Client: How does an antibody grip a surface where acidic and basic side chains sit beside hydrophobic residues and exposed backbone? That is the problem at this site on a GIY-YIG endonuclease from Orbiliaceae.

The target is: MPRAKKPTVDKLVATEVPTGRTDSAIIITLSKEELQKYIDREKTYFFRINPWNQNVTKVWLYIKDPIKCITHVAVVGPLKARGDLGPLGRSNAAFNSGILNNGRHKFKAAYEVTSILKLAREMEFMHIIENRYSKPTANGNVYADKMMSDELEEVPLQIIF

The starting Fv is: VH: QLQLQESGPGLVKPSETLTLTCTVSGGSISSGYAEWVWIRQPPGKGLEWIGHISYEGITNYNPSLKSRVTVSVDTSKNQFSLKLNSVAATDTALYYCARRDLSSPKRGIDIWGQGTLVTVSS VL: QSALTQPASVSGSPGQSITISCTGTSYDIGNYDKVSWYQQHPGKAPELMIYKVSNRPSGVSDRFSGSKSGNTASLTISGLQAEDEADYYCSSTNVLQQQVFGGGTKLTVL

Structure prediction before any mutation:
């Protein structure tokens, strides 16, 4: 068997930043239940098929139906590739090995969630649509619109952890 | 014109609680979009942010002081306050209250009190 | 909380330009535009000179300008005058909305 080569961060291709969007913030869609698992520290990584831009430090959390608001923001650490996570836990082992349930583990990038903060004022889906801001999607790496980011940055934040 | 004035003890014993009050004049503490800020400066040293409270009541504190600090607002007296528990000699400093304007666009800290010296000494 | 790094002192002659640097990280300066600069004369409260990297409040001379590149913000003072002799502090709001100050720079006008 040929010697397996570990992927390096330099070989992963980040999702491109569209014109008019910031390269420092992403929007991710979560369920209320998934958000709670991050708040409870049961989950500590965002796993992604593709990495995002190296400048991303914040992830705005859009909570899907029935809430339909950006309610929180996560602070994230640097990109981790397969093999880079600590050895403990089933999720880390599956990510590191690239194998899940006898098949390929699809996620190639991981980002540690180092803090979660709650917005004092939620940003509602209708507000996002009315202002033609970056729409949240179920699964993609969506970079925040520059004006959207400016507005969100003005909202006071309460540190959860 | 909005003005800020610190008041409180100039001398506090170690292990006790420092309480400072900032009186806002020339405007209402509850009007407009503002953060009400405490900053200190040890003698001969630089500025250190202590914490703040936003117009919506959200507090945020310097992590090195978080376990000992509380910032609060009393709208009926047009004042905001700093409480720092369990003081030590290293808490000796000139204490400033200040205002950050959160109107769009968000600005830096644009209104400062004169500062009040607090000495921690047995 | 990380302090922002400033030189302890800089000096210049009247009429010259000088630049004071302020270095942080991608979690405060690098990816955000919330850099402010404060001037403090001896015995006085600080005064806001620059906000949002490059904006001057009303009443601040256009001899003062701000910029940033990567994780480093800069304050430039052109046409240096004797009254510019003071301590200068940079500050940023980090990703946790915490205020972070630099250690300060003493400007001496020769």
């Amino acid at each position: 068997m040929p010697r397996a080569k570990k992927p390096t961060v330099d070989k992963l291709v980040a999702t491109e930043v569209p014109t008019g969007r910031t390269d420092s913030a992403i929007i991710i869609t979560l369920s209320k239940e998934e958000l709670q698992k991050y708040i409870d520290r049961e989950k500590t990584y965002f796993f992604r098929i593709n990495p995002w831009n190296q400048n991303v430090t914040k992830v705005w959390l859009y909570i899907k139906d029935p809430i339909k608001c950006i309610t929180h923001v996560a602070v994230v650490g640097p990109l981790k590739a397969r093999g880079d996570l600590g050895p403990l836990g089933r999720s880390n082992a599956a990510f590191n090995s690239g194998i899940l349930n006898n098949g390929r583990h699809k996620f190639k990038a991981a980002y540690e969630v180092t803090s979660i903060l709650k917005l004092a004022r939620e940003m509602e889906f209708m507000h996002i649509i009315e202002n033609r801001y970056s729409k949240p999607t179920a699964n993609g790496n969506v970079y925040a619109d520059k004006m959207m980011s400016d507005e969100l940055e003005e909202v006071p934040l309460q540190i959860i952890f | 014109q909005l003005q800020l004035q610190e008041s409180g003890p100039g001398l506090v014993k170690p292990s006790e609680t420092l309480t400072l009050t900032c009186t806002v004049s020339g405007g209402s503490i509850s009007s407009g979009y503002a953060e009400w800020v405490w900053i200190r400066q040890p003698p001969g040293k630089g500025l250190e942010w202590i914490g703040h409270i936003s117009y919506e009541g959200i507090t945020n504190y310097n992590p090195s002081l978080k376990s000992r600090v509380t910032v609060s607002v009393d709208t009926s007296k047009n004042q905001f306050s700093l409480k720092l528990n369990s003081v030590a000699a290293t808490d000796t400093a000139l204490y400033y209250c200040a205002r950050r304007d959160l109107s769009s666009p968000k600005r830096g800290i644009d209104i400062w009190g004169q500062g009040t010296l607090v000495t921690v000494s047995s | 909380q990380s302090a922002l790094t400033q030189p302890a002192s800089v000096s210049g002659s009247p009429g010259q330009s000088i630049t004071i640097s302020c270095t942080g990280t991608s979690y405060d300066i690098g990816n955000y535009d919330k850099v402010s600069w404060y001037q403090q004369h001896p015995g006085k409260a600080p005064e806001l000179m620059i906000y949002k990297v490059s904006n001057r409040p009303s009443g601040v001379s256009d001899r003062f300008s701000g910029s940033k590149s990567g994780n480093t913000a800069s304050l430039t003072i052109s046409g240096l005058q004797a009254e510019d002799e003071a301590d200068y502090y940079c500050s940023s709001t980090n990703v946790l909305q915490q205020q972070v100050f630099g250690g300060g720079t003493k400007l001496t006008v020769l």

Consultant: All structures and binding effects here are computed, not measured. Numbering runs sequentially along each chain. Binder residues carry HC or LC, for heavy or light chain, and unlabelled residues belong to the target. Each step is compared with the reference, the best design so far.

Client: What does HC P105G do in CDR-H3?

Consultant: Predicted affinity is much higher, and this becomes the reference. Proline has no lasting target contact, while glycine brushes D150, E153 and E154. Elsewhere, HC Y33 replaces HC K106 against E154, the HC G32 backbone takes over from HC Y55 in hydrogen-bonding R121, and HC N60 bonds to the L157 backbone. A more flexible loop may let the whole interface settle.

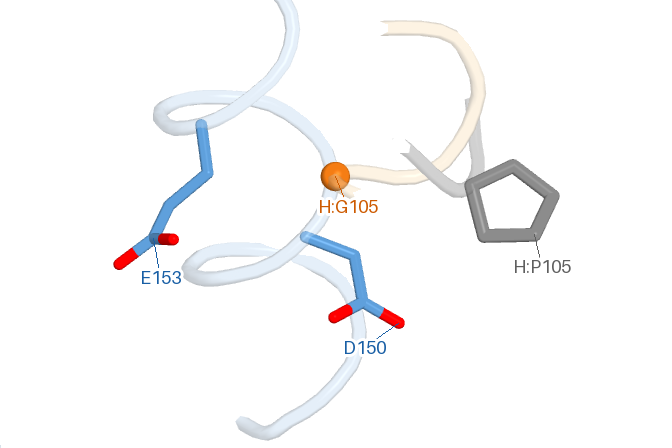
HC P105G near D150 and E153, with the old binder overlaid on the new pose, the old side chain gray, the new residue orange and the target blue. Here and below, any dashes link polar atoms that lie close in one sampled model; the discussion ignores those that don't recur across predictions.

Client: And HC G105E?

Consultant: It scores below the reference. Glutamate loses glycine's light contacts, and although HC S104 gains a hydrogen bond to E154, HC R107 loses one to the E153 backbone. Either bulk or charge could be responsible beside this acidic patch.

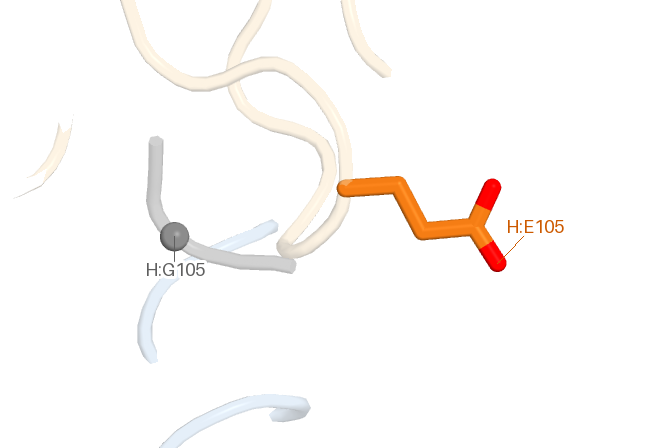
HC G105E, with the old binder overlaid on the new pose and no target residue close enough to draw.

Client: What about HC I58R in CDR-H2?

Consultant: The predicted effect is strongly negative. Isoleucine rests against A120 and Q158, whereas the arginine variant cannot be placed reliably. A long, charged side chain probably suits that spot poorly, but there are no dependable contacts to confirm it.

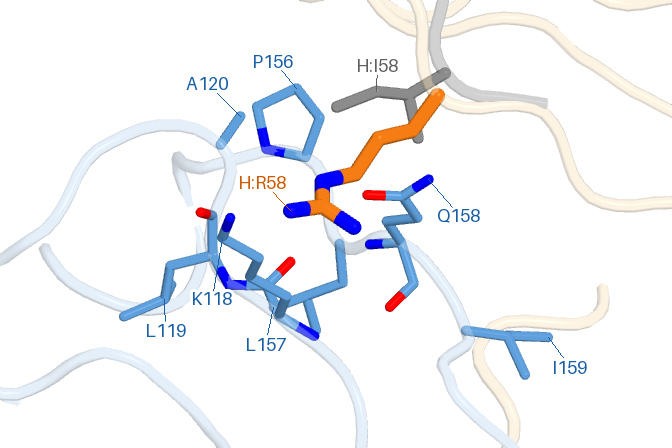
HC I58R overlaid on the earlier pose, with K118 to A120 and P156 to I159.

Client: How does HC G105K + LC N31S + LC V95Y fare?

Consultant: It scores far below the reference. Lysine finds no steady partner. In CDR-L1, serine gives up asparagine's hydrogen bonds with S24 and the N55 backbone and only grazes T57. In CDR-L3, tyrosine lies against V75 as valine does. HC N60 and HC R107 also lose bonds to target backbone. No single swap can be blamed.

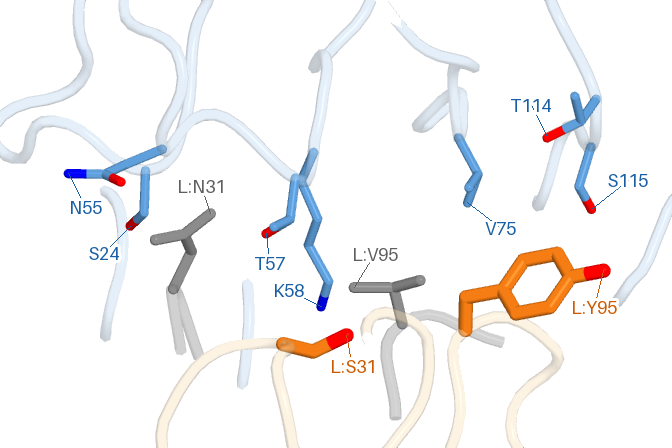
LC V95Y and LC N31S, with target residues including S24, N55, T57 and V75.

Client: And HC G105R alone?

Consultant: Predicted affinity is lower. Arginine holds no target contact, and HC R107 again loses the E153 backbone, though it gains that of D150. With both charges scoring below glycine, this position seems to need smallness or backbone freedom.

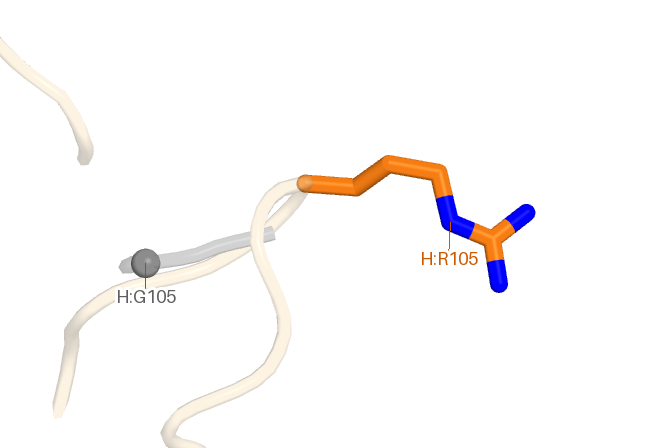
HC G105R, with the old binder overlaid on the new pose and no target residue within drawing range.

Client: What happens with HC G108A, further along CDR-H3?

Consultant: The predicted effect is positive, and the swap is carried forward. Neither residue steadily touches the target, but HC R107 gains packing and a salt bridge with E153, and HC G105 bonds backbone to backbone with D150. The LC K34 salt bridge to E153 and the HC N60 bond to L157 drop out. Alanine may act indirectly, restricting the loop to a useful shape.

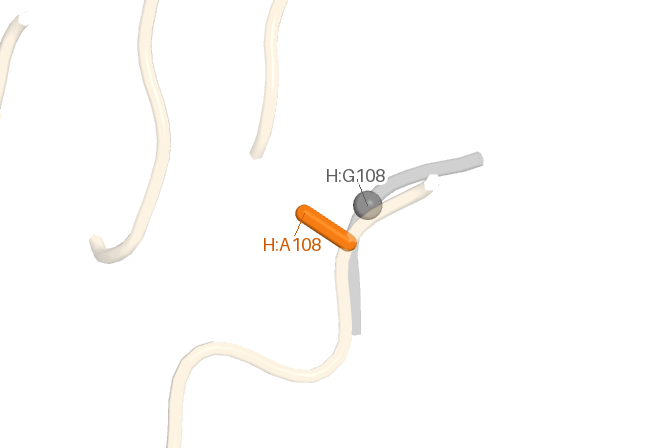
HC G108A, with no target residue near enough to show.

Client: What does LC N31I change?

Consultant: It scores below the reference. Isoleucine keeps T57 but loses the contact with N55 and the hydrogen bond to S24. HC R107 also cedes its E153 salt bridge to LC K34. This polar corner probably suits an amide better than a branched hydrocarbon.

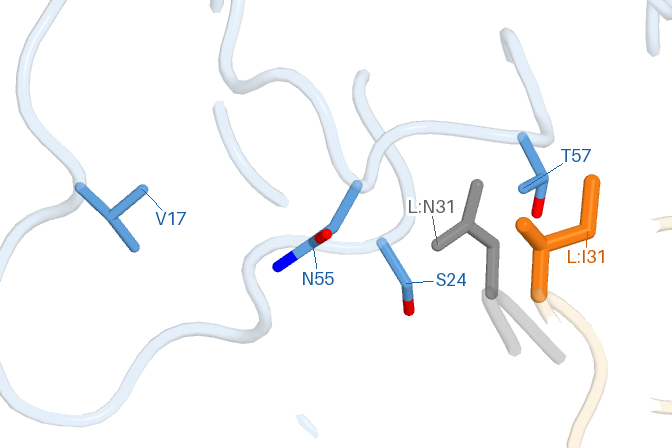
LC N31I beside V17, S24, N55 and T57.

Client: And next door, LC Y32D?

Consultant: Predicted affinity is about unchanged, so the reference stays. Tyrosine lies against and hydrogen-bonds both K58 and E153. Aspartate forms a salt bridge with K58 but sits near the like charge of E153, so gains and losses plausibly cancel.

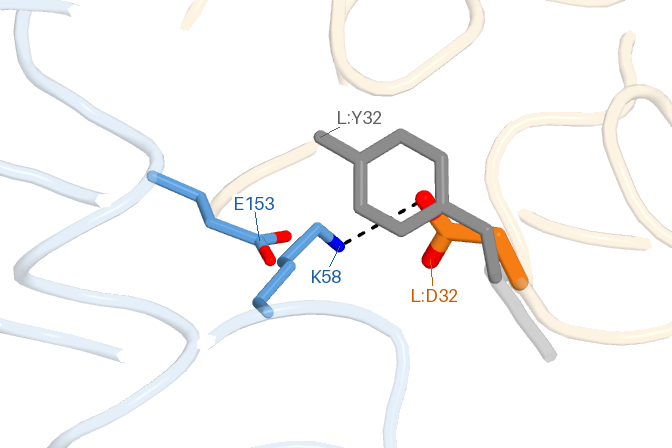
LC Y32D with K58 and E153.

Client: What about reversing a charge with LC K34E?

Consultant: Predicted affinity is much lower. This CDR-L1 lysine lies against E153, while glutamate merely skims K58. The pose shifts, and HC I58 loses A120. Repulsion from E153 is a likely cause.

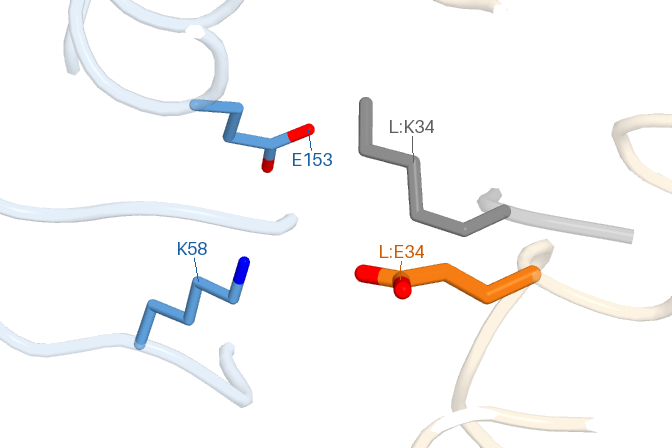
LC K34E with K58 and E153.

Client: How about HC G32P + HC R107N + LC Y27G?

Consultant: Together they have a negative predicted effect. Proline, in CDR-H1, preserves the backbone bond to R121. Asparagine loses arginine's salt bridge with E153 and its bonds to the E153 and V155 backbone, while glycine in CDR-L1 removes the ring resting on V75. Those losses look costly, but this step cannot separate them.

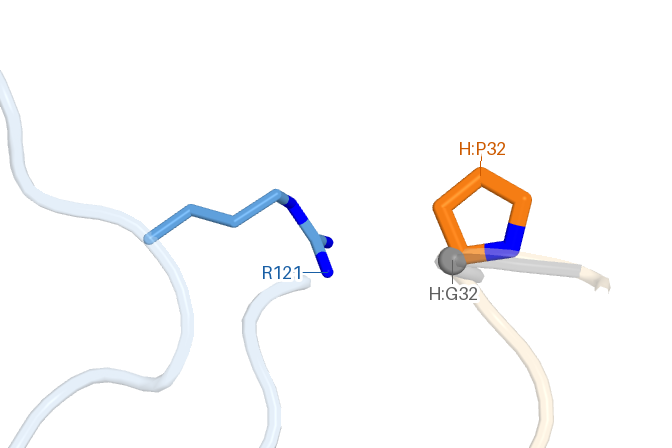
HC G32P beside R121.

Client: What does HC N60Y do in CDR-H2?

Consultant: It scores far below the reference. Asparagine only brushes L157 and I159, whereas tyrosine presses against both and hydrogen-bonds their backbone. However, HC I58 loses A120, and E153 loses its salt bridge with HC R107 and its hydrogen bond with LC Y32. Making room for the ring may disturb more valuable contacts elsewhere.

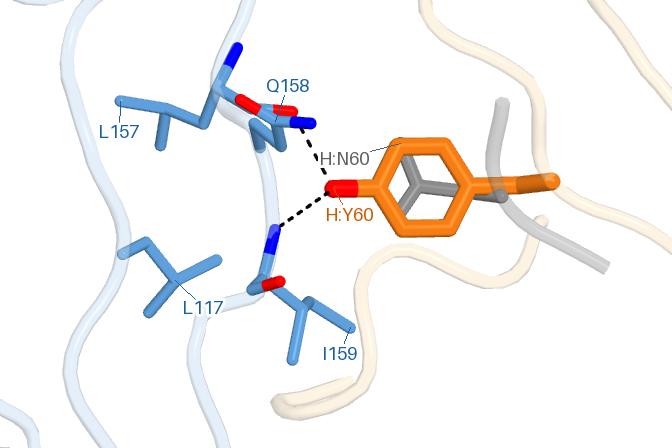
HC N60Y with L117, L157, Q158 and I159.

Client: And HC I58V?

Consultant: The predicted effect is roughly neutral, and isoleucine stays. Valine keeps Q158 and trades A120 for P156. Set beside the arginine result, this suggests that a compact hydrophobic side chain is what matters.

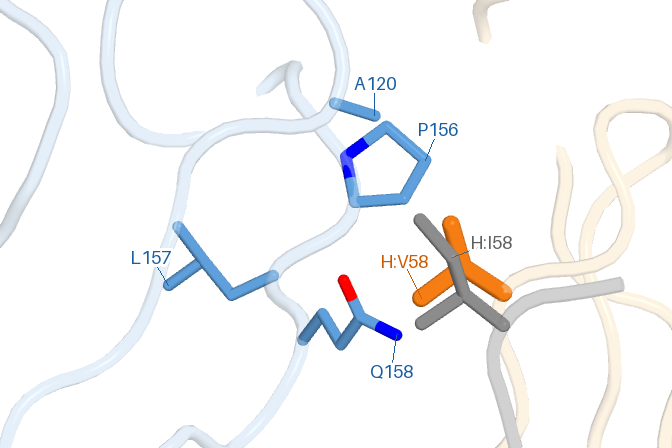
HC I58V with A120, P156, L157 and Q158.

Client: What comes of HC G32D + HC S54T + LC L96Y?

Consultant: The combination scores above the reference and replaces it. Aspartate keeps the backbone bond to R121 and adds packing and a salt bridge, as HC E56 loses its own bridge there. Threonine in CDR-H2 meets P156 as serine does. Tyrosine in CDR-L3 retains leucine's V75 contact, reaches T114 and S115, and hydrogen-bonds T114. HC N60 also bonds to the L157 and I159 backbone. Charge pairing and wider coverage may both help, but no swap is isolated.

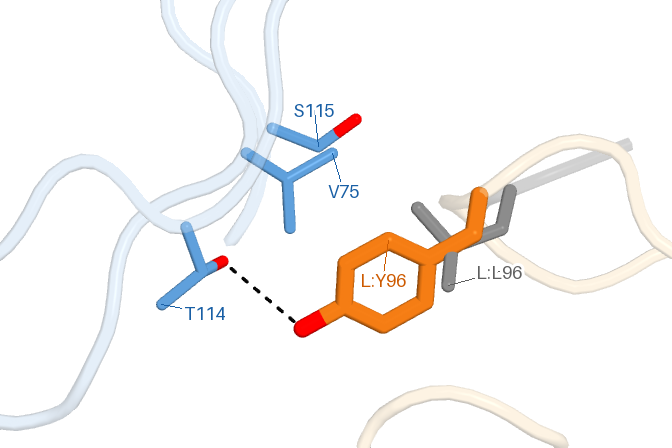
LC L96Y with V75, T114 and S115.

Client: And HC D32Y + HC S104P + LC Y32E?

Consultant: Predicted affinity is lower. The pose shifts, and the new tyrosine reaches A4 through P7 and hydrogen-bonds R121, but the salt bridge is gone. Proline in CDR-H3 exchanges a backbone hydrogen bond to E154 for contact with D150 and E154. Glutamate replaces tyrosine's bonds to K58 and E153 with attraction to the first and a like charge near the second. Each swap's share is uncertain.

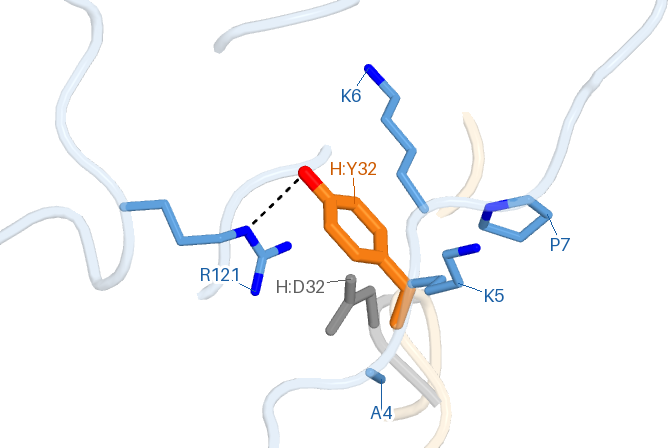
HC D32Y with A4 to P7 and R121, the old binder overlaid on the new pose.

Client: Which design is best overall?

Consultant: The one carrying HC G32D + HC S54T + HC P105G + HC G108A + LC L96Y. Its predicted affinity is far higher than the start's, and its interface is confidently modelled.

Its sequence is: VH: QLQLQESGPGLVKPSETLTLTCTVSGGSISSDYAEWVWIRQPPGKGLEWIGHITYEGITNYNPSLKSRVTVSVDTSKNQFSLKLNSVAATDTALYYCARRDLSSGKRAIDIWGQGTLVTVSS VL: QSALTQPASVSGSPGQSITISCTGTSYDIGNYDKVSWYQQHPGKAPELMIYKVSNRPSGVSDRFSGSKSGNTASLTISGLQAEDEADYYCSSTNVYQQQVFGGGTKLTVL

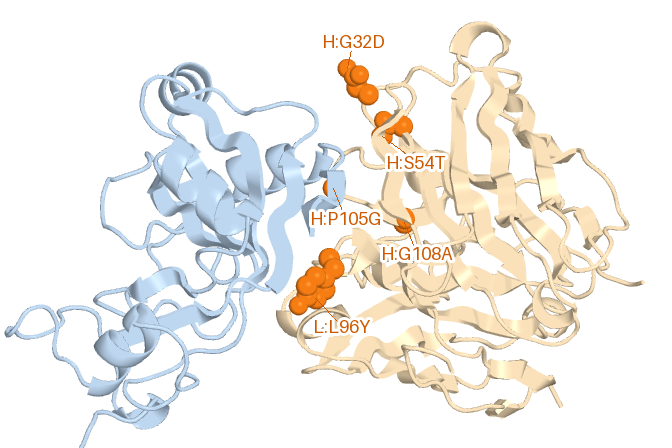
The whole final complex, with the target pale blue, the binder pale orange and side chains that differ from the start as orange spheres.

Client: So what does this target want from a binder?

Consultant: The predictions favor surrounding E153 with basic residues, HC R107 and LC K34, while LC Y32 hydrogen-bonds both it and K58. In CDR-H3 they favor glycine at HC 105 and alanine at HC 108, probably for loop shape. Along P156 to I159, they favor a compact hydrophobe at HC 58 and a small amide at HC 60, with another amide at LC 31 facing N55 and T57. An acid at HC 32 for R121 and tyrosines at LC 27 and LC 96 over V75 also fit, though that evidence comes from combined swaps. They argue against proline or long charged side chains at HC 105, arginine at HC 58, tyrosine at HC 60, isoleucine at LC 31 and an acid at LC 34.